Target, a DUF4371 domain-containing protein (possibly one domain of it): MLDLALNSDFSVFLDESGDLASVSGREEFEQAVVILLTELMRNSAIGEFDETTIKQKLKLEASRVARRHDYLSSVDGIEVSPHDSDPHKYVLRINYKSNHVFEEAISE

Starting antibody Fv, numbered sequentially along each chain: VH: EVQLVESGGGLVQPGGSLRLSCAASGFTDSINLIHWVRQAPGKGLEWVAYIRTETGFRSYADSVKGRFTISADTSKNTAYLQMNSLRAEDTAVYYCAREDEDYRDNFALDYWGQGTLVTVSS VL: DIQMTQSPSSLSASVGDRVTITCRASQSIYDMLAWYQQKPGKAPKLLIYSASSLQSGVPSRFSGSGSGTDFTLTISSLQPEDFATYYCQQLYGLDATFGQGTKVEIK

Folding the sequences together gives this model.
């Protein structure tokens, strides 16, 4: 799959050739997870739950994206944990079987 | 009307080959996620393979890996199962089924064809 | 591969009975499980998707529960048309495996 590449504020941007930048493969999967989790964090209903319930929900939804992008076999684990210094943020961590690690802060 | 129709079943000798077709009609979009599921006489359901047509990603059950090839022609809204090196244990009714692409809530095979019988016998 | 162990393999019940069928996955599949009903000579019919969501057109006497590894299909008051074979399927892994089935027969 090929999709538009997004900045952290979900805006599009141009590549070096002046065309709309795009993502594919692993980057597309990672971008999709970040977008979905950010949308979930902005949902006022999820803010009514405790930290454990939020973490479980975010992990479930990230795993659904991994299934839909056919990345389940490439991933050792997906973890979501509270940010060390900002109580309004969570850290998404995707551990790949190749030992690559993707890490991104997710905020409301 | 939404429909999946299998065809191409029949009698074949061990070691032979057969190609099944799964024609989709009545869907508003091109088919994207198609599975083959088989059922031997008097036995349960056995998942065989799926294809995601947008990417060409394919996955196979171990029992058929290396012998069967799933493919699709999106211009014809049709999926195929090429079965080579057939064995007696491949005798089954073969169903095609669609997985719903709405990933928010719909992990399931929501539409099934009627099935086509493959008999592998001397 | 993710193994789906379904229990019991068969049961006998009377009309009006409450029926419970269980399905266990060899590893967590979250809620990515479906239940199907199959009558002889027919294709399977979807009953429950995403472990607990009732498919459109399926009677409300059918319900699903569970997450992770342990799942249950319940028929609250068995009807004559419910005598069939029931299957669970995981759609989490790349292997999309089924349980071995549960045949529900008239007592």
């Amino acid at each position: 799959m090929l999709d538009l590449a997004l900045n952290s504020d979900f805006s599009v941007f141009l590549d070096e050739s002046g065309d709309l930048a795009s993502v594919s493969g692993r980057e597309e999967f990672e971008q999709a997870v970040v977008i979905l989790l950010t949308e979930l964090m902005r949902n006022s209903a999820i803010g009514e739950f405790d930290e454990t319930t939020i973490k479980q929900k975010l992990k479930l939804e990230a795993s659904r994206v991994a299934r839909r992008h056919d990345y389940l076999s490439s991933v050792d684990g997906i973890e979501v944990s509270p940010h060390d210094s900002d109580p309004h943020k969570y850290v998404l961590r995707i551990n790949y079987k190749s030992n690559h690690v993707f890490e991104e802060a997710i905020s409301e | 009307e939404v429909q999946l129709v299998e065809s191409g079943g029949g009698l074949v000798q061990p070691g032979g080959s057969l190609r099944l077709s799964c024609a989709a009609s009545g869907f508003t979009d091109s088919i994207n996620l198609i599975h083959w599921v088989r059922q031997a006489p008097g036995k349960g359901l056995e998942w065989v393979a799926y294809i995601r047509t947008e990417t060409g990603f394919r996955s196979y059950a171990d029992s058929v890996k290396g012998r069967f090839t799933i493919s699709a022609d999106t211009s014809k809204n049709t999926a195929y199962l090429q079965m080579n090196s057939l064995r007696a244990e491949d005798t089954a009714v073969y169903y095609c089924a669609r997985e719903d692409e709405d990933y928010r809530d719909n992990f399931a095979l929501d539409y099934w064809g009627q099935g086509t019988l493959v008999t592998v016998s001397s | 591969d993710i193994q789906m162990t379904q229990s019991p393999s068969s049961l006998s019940a009377s009309v009006g009975d409450r029926v419970t069928i269980t399905c266990r996955a060899s590893q967590s599949i979250y809620d990515m499980l479906a239940w199907y009903q199959q009558k002889p000579g027919k294709a399977p019919k979807l009953l429950i998707y995403s472990a607990s969501s009732l498919q459109s057109g399926v009677p409300s006497r059918f319900s699903g529960s569970g997450s992770g590894t342990d799942f249950t299909l319940t028929i609250s008051s068995l009807q004559p048309e419910d005598f069939a074979t029931y299957y669970c399927q995981q759609l989490y892994g790349l292997d999309a495996t089924f349980g071995q089935g549960t045949k529900v027969e008239i007592k």

All structures and binding effects described here are computed, and none is measured.

## Mutant 1

Heavy-chain L33G, E101D and Y103K replace residues that graze target Arg68, while light-chain Y30I removes a ring resting on target Leu60 and Ser63. The set appears detrimental to predicted binding, so the starting design remains the baseline. No reliable pose emerges, though lost ring packing may contribute.

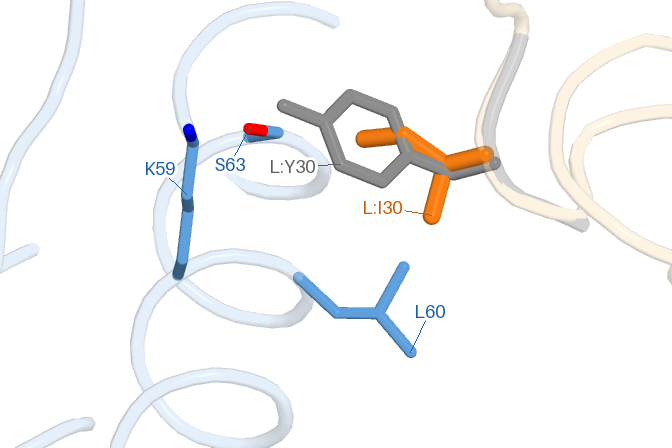
Light-chain Y30I, laid onto the baseline pose, by target Lys59, Leu60 and Ser63 (old side chain gray, new orange, target blue). Dashes in these pictures mark polar contacts in a single prediction; some don't hold up in repeat predictions, and the text doesn't count them.

## Mutant 2

Heavy-chain E54D shortens a residue brushing target Met1, and heavy-chain N106A changes one whose backbone hydrogen-bonds to target Arg68. With these substitutions, the binder is predicted to bind less tightly, and both are dropped. The pose is uncertain. Alanine could keep a backbone bond, so the contacts offer no explanation.

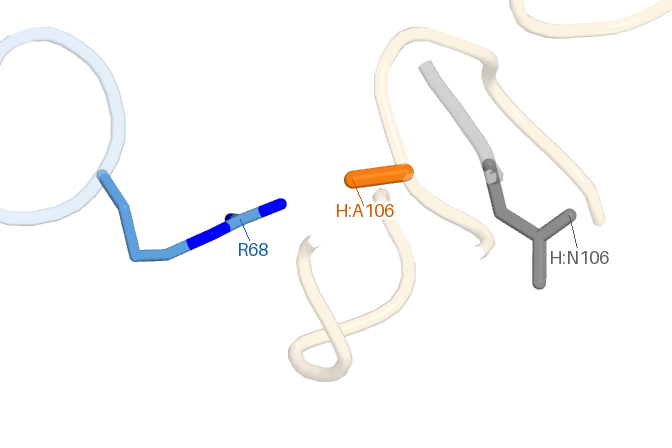
Heavy-chain N106A near target Arg68.

## Mutant 3

Heavy-chain R104D, at a position without steady contact, accompanies light-chain Y92W, G93T and L94I, whose original residues meet target Leu72, Arg67 (faintly) and Ser73, respectively. The computed verdict is beneficial, making this the baseline.

Light-chain Trp92 spans target Ser63 and Leu72, Ile94 lies against target Arg67, and Thr93 makes only glancing contact. Heavy-chain Asp104 skims target Arg64 and Arg68. A broader ring and an acid near these arginines could both help, but neither is isolated.

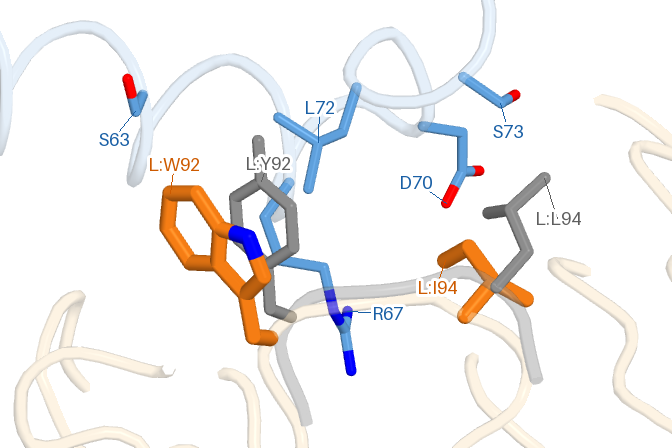
Light-chain Y92W and L94I with target Ser63, Arg67, Asp70, Leu72 and Ser73.

## Mutant 4

Light-chain M32F and L91V alter two partners of target Arg67: Met32 packs against it, and Leu91 hydrogen-bonds to it through the backbone. The predicted effect on binding is favorable, and both join the baseline.

Valine keeps that bond, while light-chain Phe32 settles against target Arg64, which loses its salt bridge to light-chain Asp31. Heavy-chain Asp105 takes over from Glu99 in pairing with target Arg68, and light-chain Trp92 reaches target Leu60. Aromatic faces suit arginine's flat guanidinium group, which may account for some of the gain.

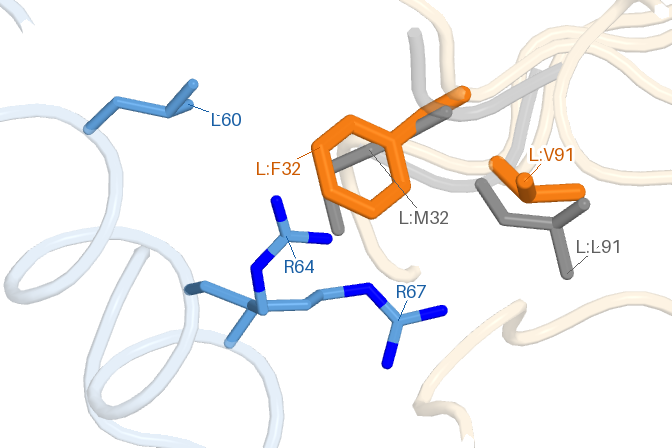
Light-chain M32F and L91V with target Leu60, Arg64 and Arg67.

## Mutant 5

Heavy-chain R52E reverses a charge that pairs with target Asp70; this arginine also touches target Met1 and hydrogen-bonds to the Arg68 backbone. Light-chain Y30L replaces the ring on target Leu60. The pair appears strongly detrimental to modelled binding and is discarded. No dependable pose forms, plausibly because glutamate would repel target Asp70.

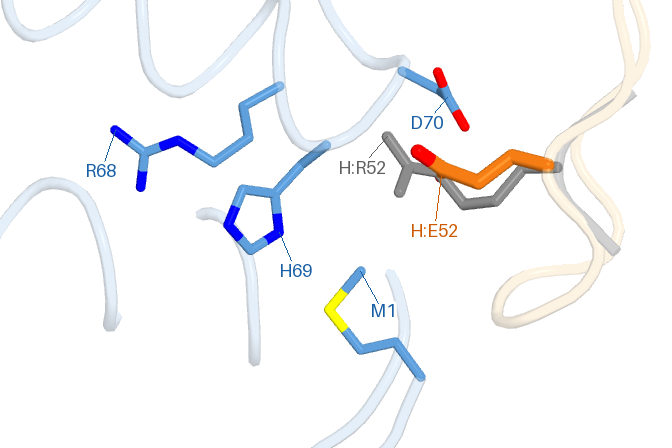
Heavy-chain R52E, laid onto the baseline pose, by target Met1, Arg68, His69 and Asp70.

## Mutant 6

Heavy-chain E99Q neutralizes a residue salt-bridged to target Arg67. With E99Q, the binder is expected to bind more tightly, and the baseline adopts it.

The glutamine only grazes target Arg67, and heavy-chain Glu54 gains packing on target Met1. These contacts do not explain the improvement. Possibly a partly buried acid costs more to strip of water than its salt bridge repays.

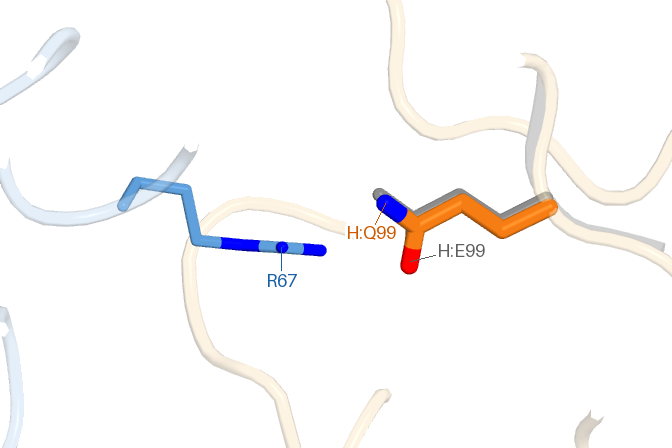
Heavy-chain E99Q beside target Arg67.

## Mutant 7

Heavy-chain Y50W replaces a tyrosine that packs against and hydrogen-bonds to target Asp70. Light-chain W92F shrinks a residue covering target Ser63, Arg64 and Leu72, with a backbone bond to Arg67. The predicted verdict is strongly detrimental, so the baseline stands. The pose is unresolved; losing the hydroxyl, the broad indole, or both may be responsible.

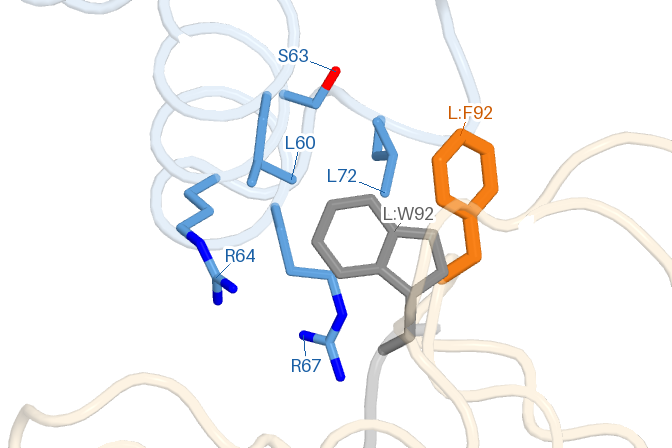
Light-chain W92F with target Leu60, Ser63, Arg64, Arg67 and Leu72.

## Mutant 8

Heavy-chain R52Y and F57H change two partners of target Asp70. Heavy-chain F107I removes a ring on target Arg67 and Arg68, and light-chain Y30I removes one on target Leu60. The computed effect is very unfavorable, and none is kept. No convincing pose remains, perhaps because a salt bridge and several packing surfaces change together.

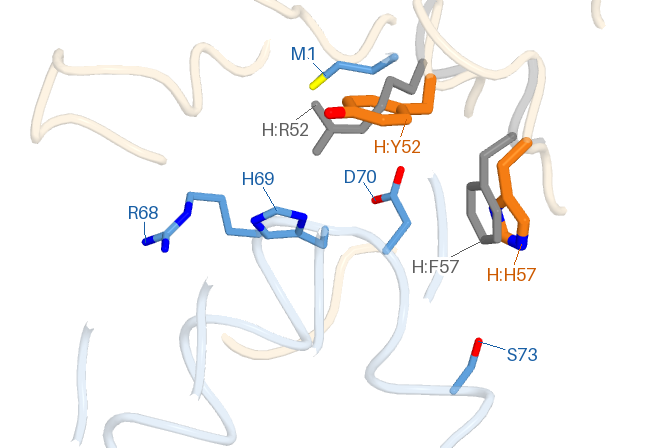
Heavy-chain R52Y and F57H, laid onto the baseline pose, by target Arg68, Asp70 and Ser73.

## Mutant 9

Heavy-chain D105G removes a side chain that touches target Arg64 and salt-bridges Arg68. Light-chain Y30P alters the contact with target Leu60. Together they appear highly detrimental to predicted binding, leaving the baseline unchanged.

Proline still meets target Leu60, but glycine makes no lasting contact, and light-chain Trp92 loses target Arg64. Heavy-chain Gln99 gains a hydrogen bond to target Arg67. The missing salt bridge is a likely cost, though both substitutions could also disturb their loops.

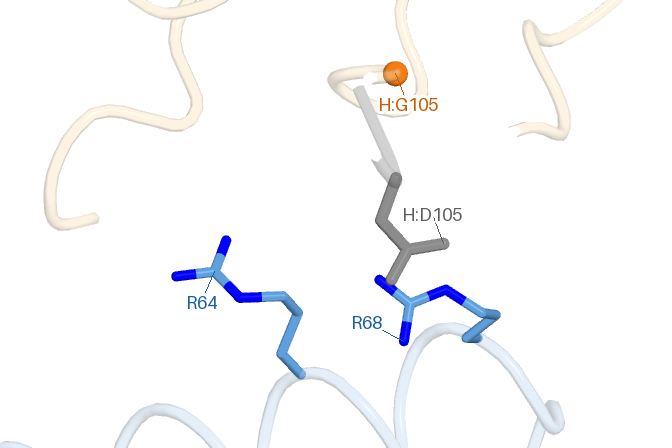
Heavy-chain D105G near target Arg64 and Arg68.

## Mutant 10

Heavy-chain Y50A and F57Y change residues against target Asp70. Light-chain F32Q and W92M remove rings that both touch target Arg64. With these, the binder is predicted to bind far less tightly, and the mutant is set aside. It has no trustworthy pose, consistent with losing aromatic packing on both the helix and the loop.

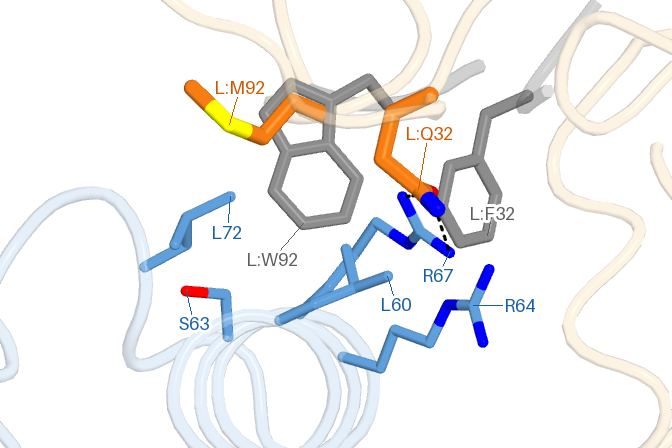
Light-chain W92M and F32Q with target Leu60, Ser63, Arg64, Arg67 and Leu72.

## Mutant 11

Heavy-chain D105G and F107I remove an acid and a ring that contact target Arg68 and, between them, Arg64 and Arg67. The modelled verdict is sharply detrimental, and the baseline holds. No clear pose results, suggesting that these arginines need the charge, the flat surface, or both.

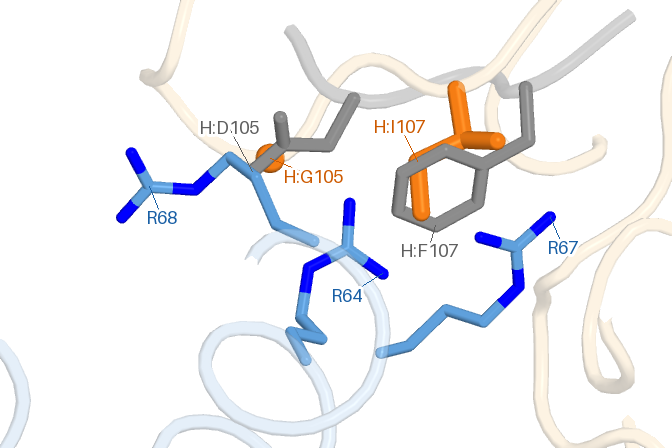
Heavy-chain F107I and D105G with target Arg64, Arg67 and Arg68.

## Mutant 12

Heavy-chain F57V and F107T replace rings on target Asp70 and on Arg67 and Arg68, respectively. Light-chain T93N alters a residue skimming target Arg67 and Leu72, and light-chain I94L one packed against Arg67. The predicted effect is heavily detrimental, so all are dropped. The pose is unreliable; short, branched side chains probably cannot fill the space the rings leave.

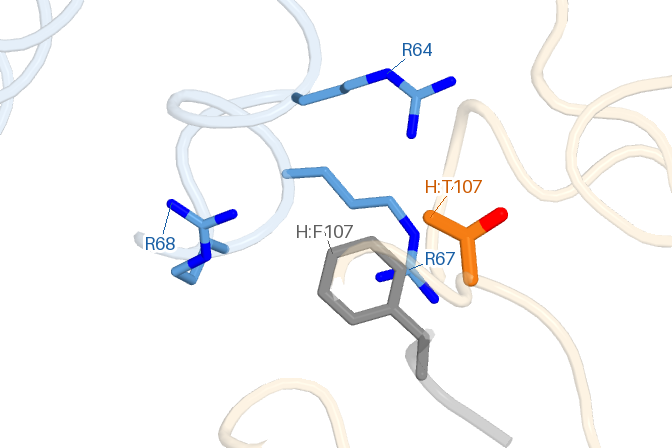
Heavy-chain F107T with target Arg64, Arg67 and Arg68.

## Mutant 13

Heavy-chain R52G and D105T remove the salt bridges to target Asp70 and Arg68, respectively. The pair appears very detrimental to computed binding and is not retained. No settled pose emerges. Glycine introduces no repelling charge, so simply losing these pairings may be enough.

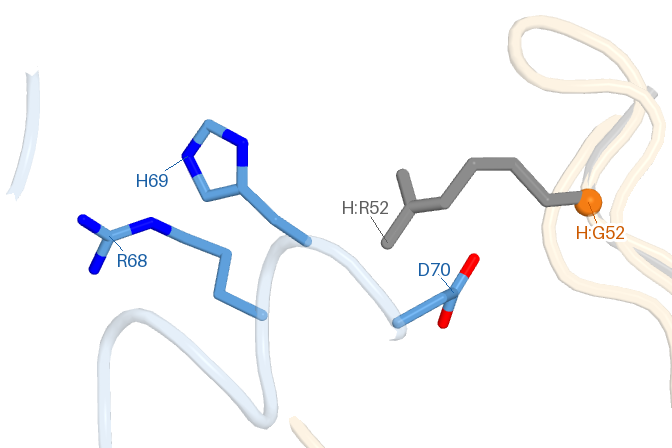
Heavy-chain R52G, laid onto the baseline pose, by target Arg68, His69 and Asp70.

## Mutant 14

Heavy-chain Y50M and F57Y again change neighbors of target Asp70. Light-chain F32Y and I94Y enlarge residues on target Arg64 and Arg67, respectively. With this set, the binder is expected to bind much less tightly, and the baseline stays. The pose is indeterminate. Methionine lacks the hydroxyl that bonds to target Asp70, and the new tyrosines may crowd the interface.

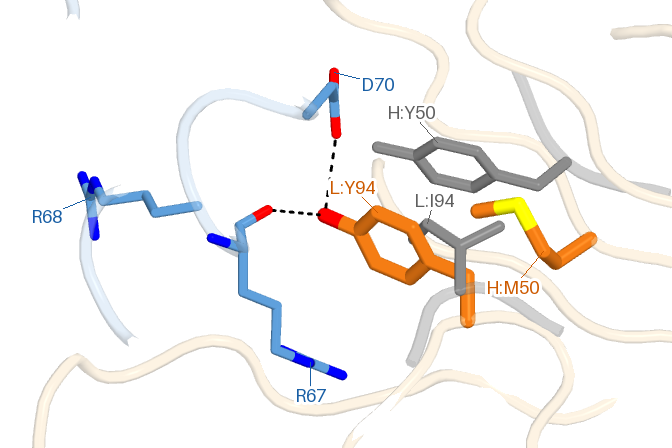
Light-chain I94Y and heavy-chain Y50M with target Arg67, Arg68 and Asp70.

## Mutant 15

Heavy-chain Y50A removes a hydrogen bond to target Asp70, and heavy-chain F107L replaces the ring against target Arg67 and Arg68. The predicted verdict is strongly detrimental, and neither is kept. No credible pose appears. Hydrophobicity alone may not suffice at heavy-chain 107, although Y50A could explain the loss by itself.

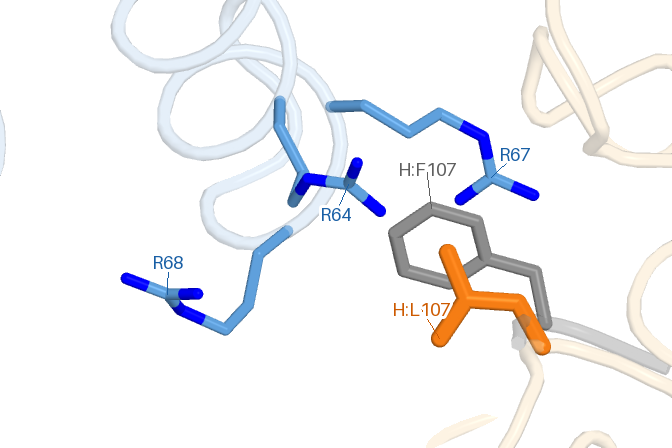
Heavy-chain F107L, laid onto the baseline pose, by target Arg64, Arg67 and Arg68.

## Mutant 16

Heavy-chain L33P and light-chain A96G change residues with no steady hold on the target. The predicted effect is favorable, giving a new baseline.

Neither new residue makes steady contact either. However, heavy-chain Gln99 now hydrogen-bonds to target Arg67 and heavy-chain Glu101 packs against target Arg68, even as heavy-chain Arg52 nears that like charge and Asp105 leaves target Arg64. The benefit is presumably indirect, through loop shape.

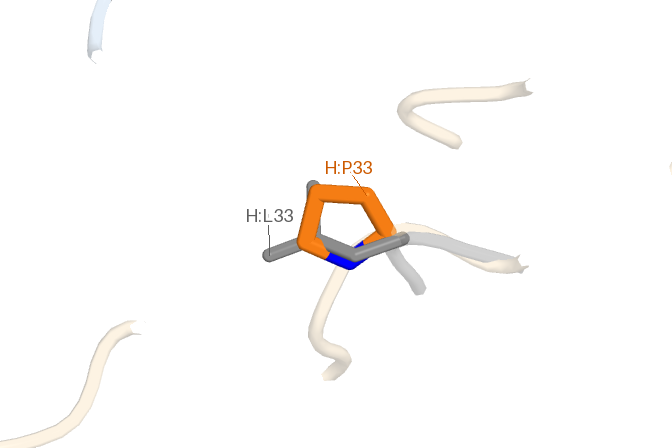
Heavy-chain L33P, with no target residue close enough to draw.

## Mutant 17

Heavy-chain Q99Y replaces the glutamine hydrogen-bonded to target Arg67, and light-chain F32W enlarges the ring on target Arg64. The pair appears markedly detrimental to predicted binding and is discarded.

The tyrosine merely brushes target Arg67. Light-chain Trp32 covers both target Arg64 and Arg67, but light-chain Trp92 loses Arg64. The lost hydrogen bond or competition between bulky rings may be the cause.

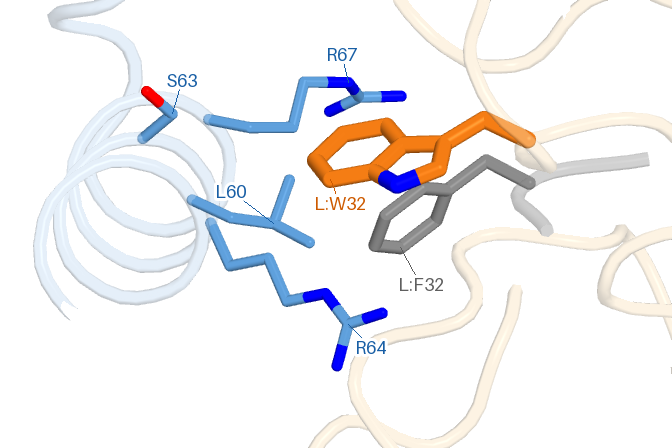
Light-chain F32W with target Leu60, Ser63, Arg64 and Arg67.

## What the target favors

The best design is mutant 16, carrying heavy-chain L33P, E99Q and R104D and light-chain M32F, L91V, Y92W, G93T, L94I and A96G. It is predicted to bind far better than the start, with moderate confidence in its interface.

Final sequence: VH: EVQLVESGGGLVQPGGSLRLSCAASGFTDSINPIHWVRQAPGKGLEWVAYIRTETGFRSYADSVKGRFTISADTSKNTAYLQMNSLRAEDTAVYYCARQDEDYDDNFALDYWGQGTLVTVSS VL: DIQMTQSPSSLSASVGDRVTITCRASQSIYDFLAWYQQKPGKAPKLLIYSASSLQSGVPSRFSGSGSGTDFTLTISSLQPEDFATYYCQQVWTIDGTFGQGTKVEIK

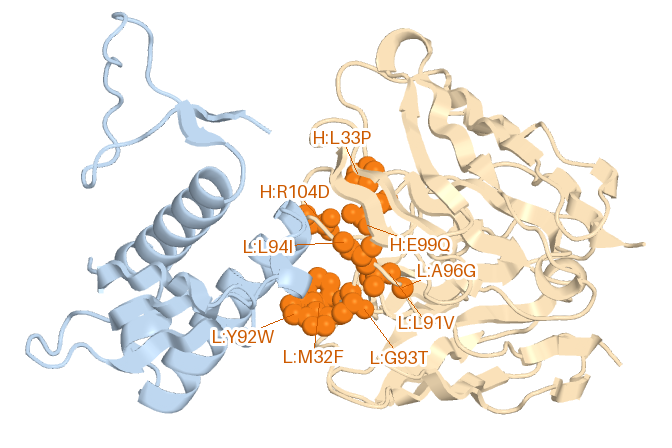
The final complex, with the target pale blue, the binder pale orange and side chains that differ from the start as orange spheres.

The predictions favor aromatic packing along the target helix bearing Leu60, Ser63, Arg64, Arg67 and Arg68, supplied by light-chain Tyr30, Phe32 and Trp92 and heavy-chain Phe107. Acids at heavy-chain 101 and 105 pair with target Arg68. Target Arg67 takes hydrogen bonds from the light-chain backbone at 91 and 92 and from heavy-chain 99, where neutral glutamine is preferred to glutamate, the only preference tested alone.

In the adjoining loop, target Asp70 favors a positive charge at heavy-chain 52, a tyrosine hydroxyl at heavy-chain 50, and packing from heavy-chain Phe57 and light-chain Ile94. The predictions, drawn mostly from combined substitutions, argue against removing the salt bridges at heavy-chain 52 and 105, trading interface rings for smaller side chains, or enlarging light-chain 32 beyond phenylalanine.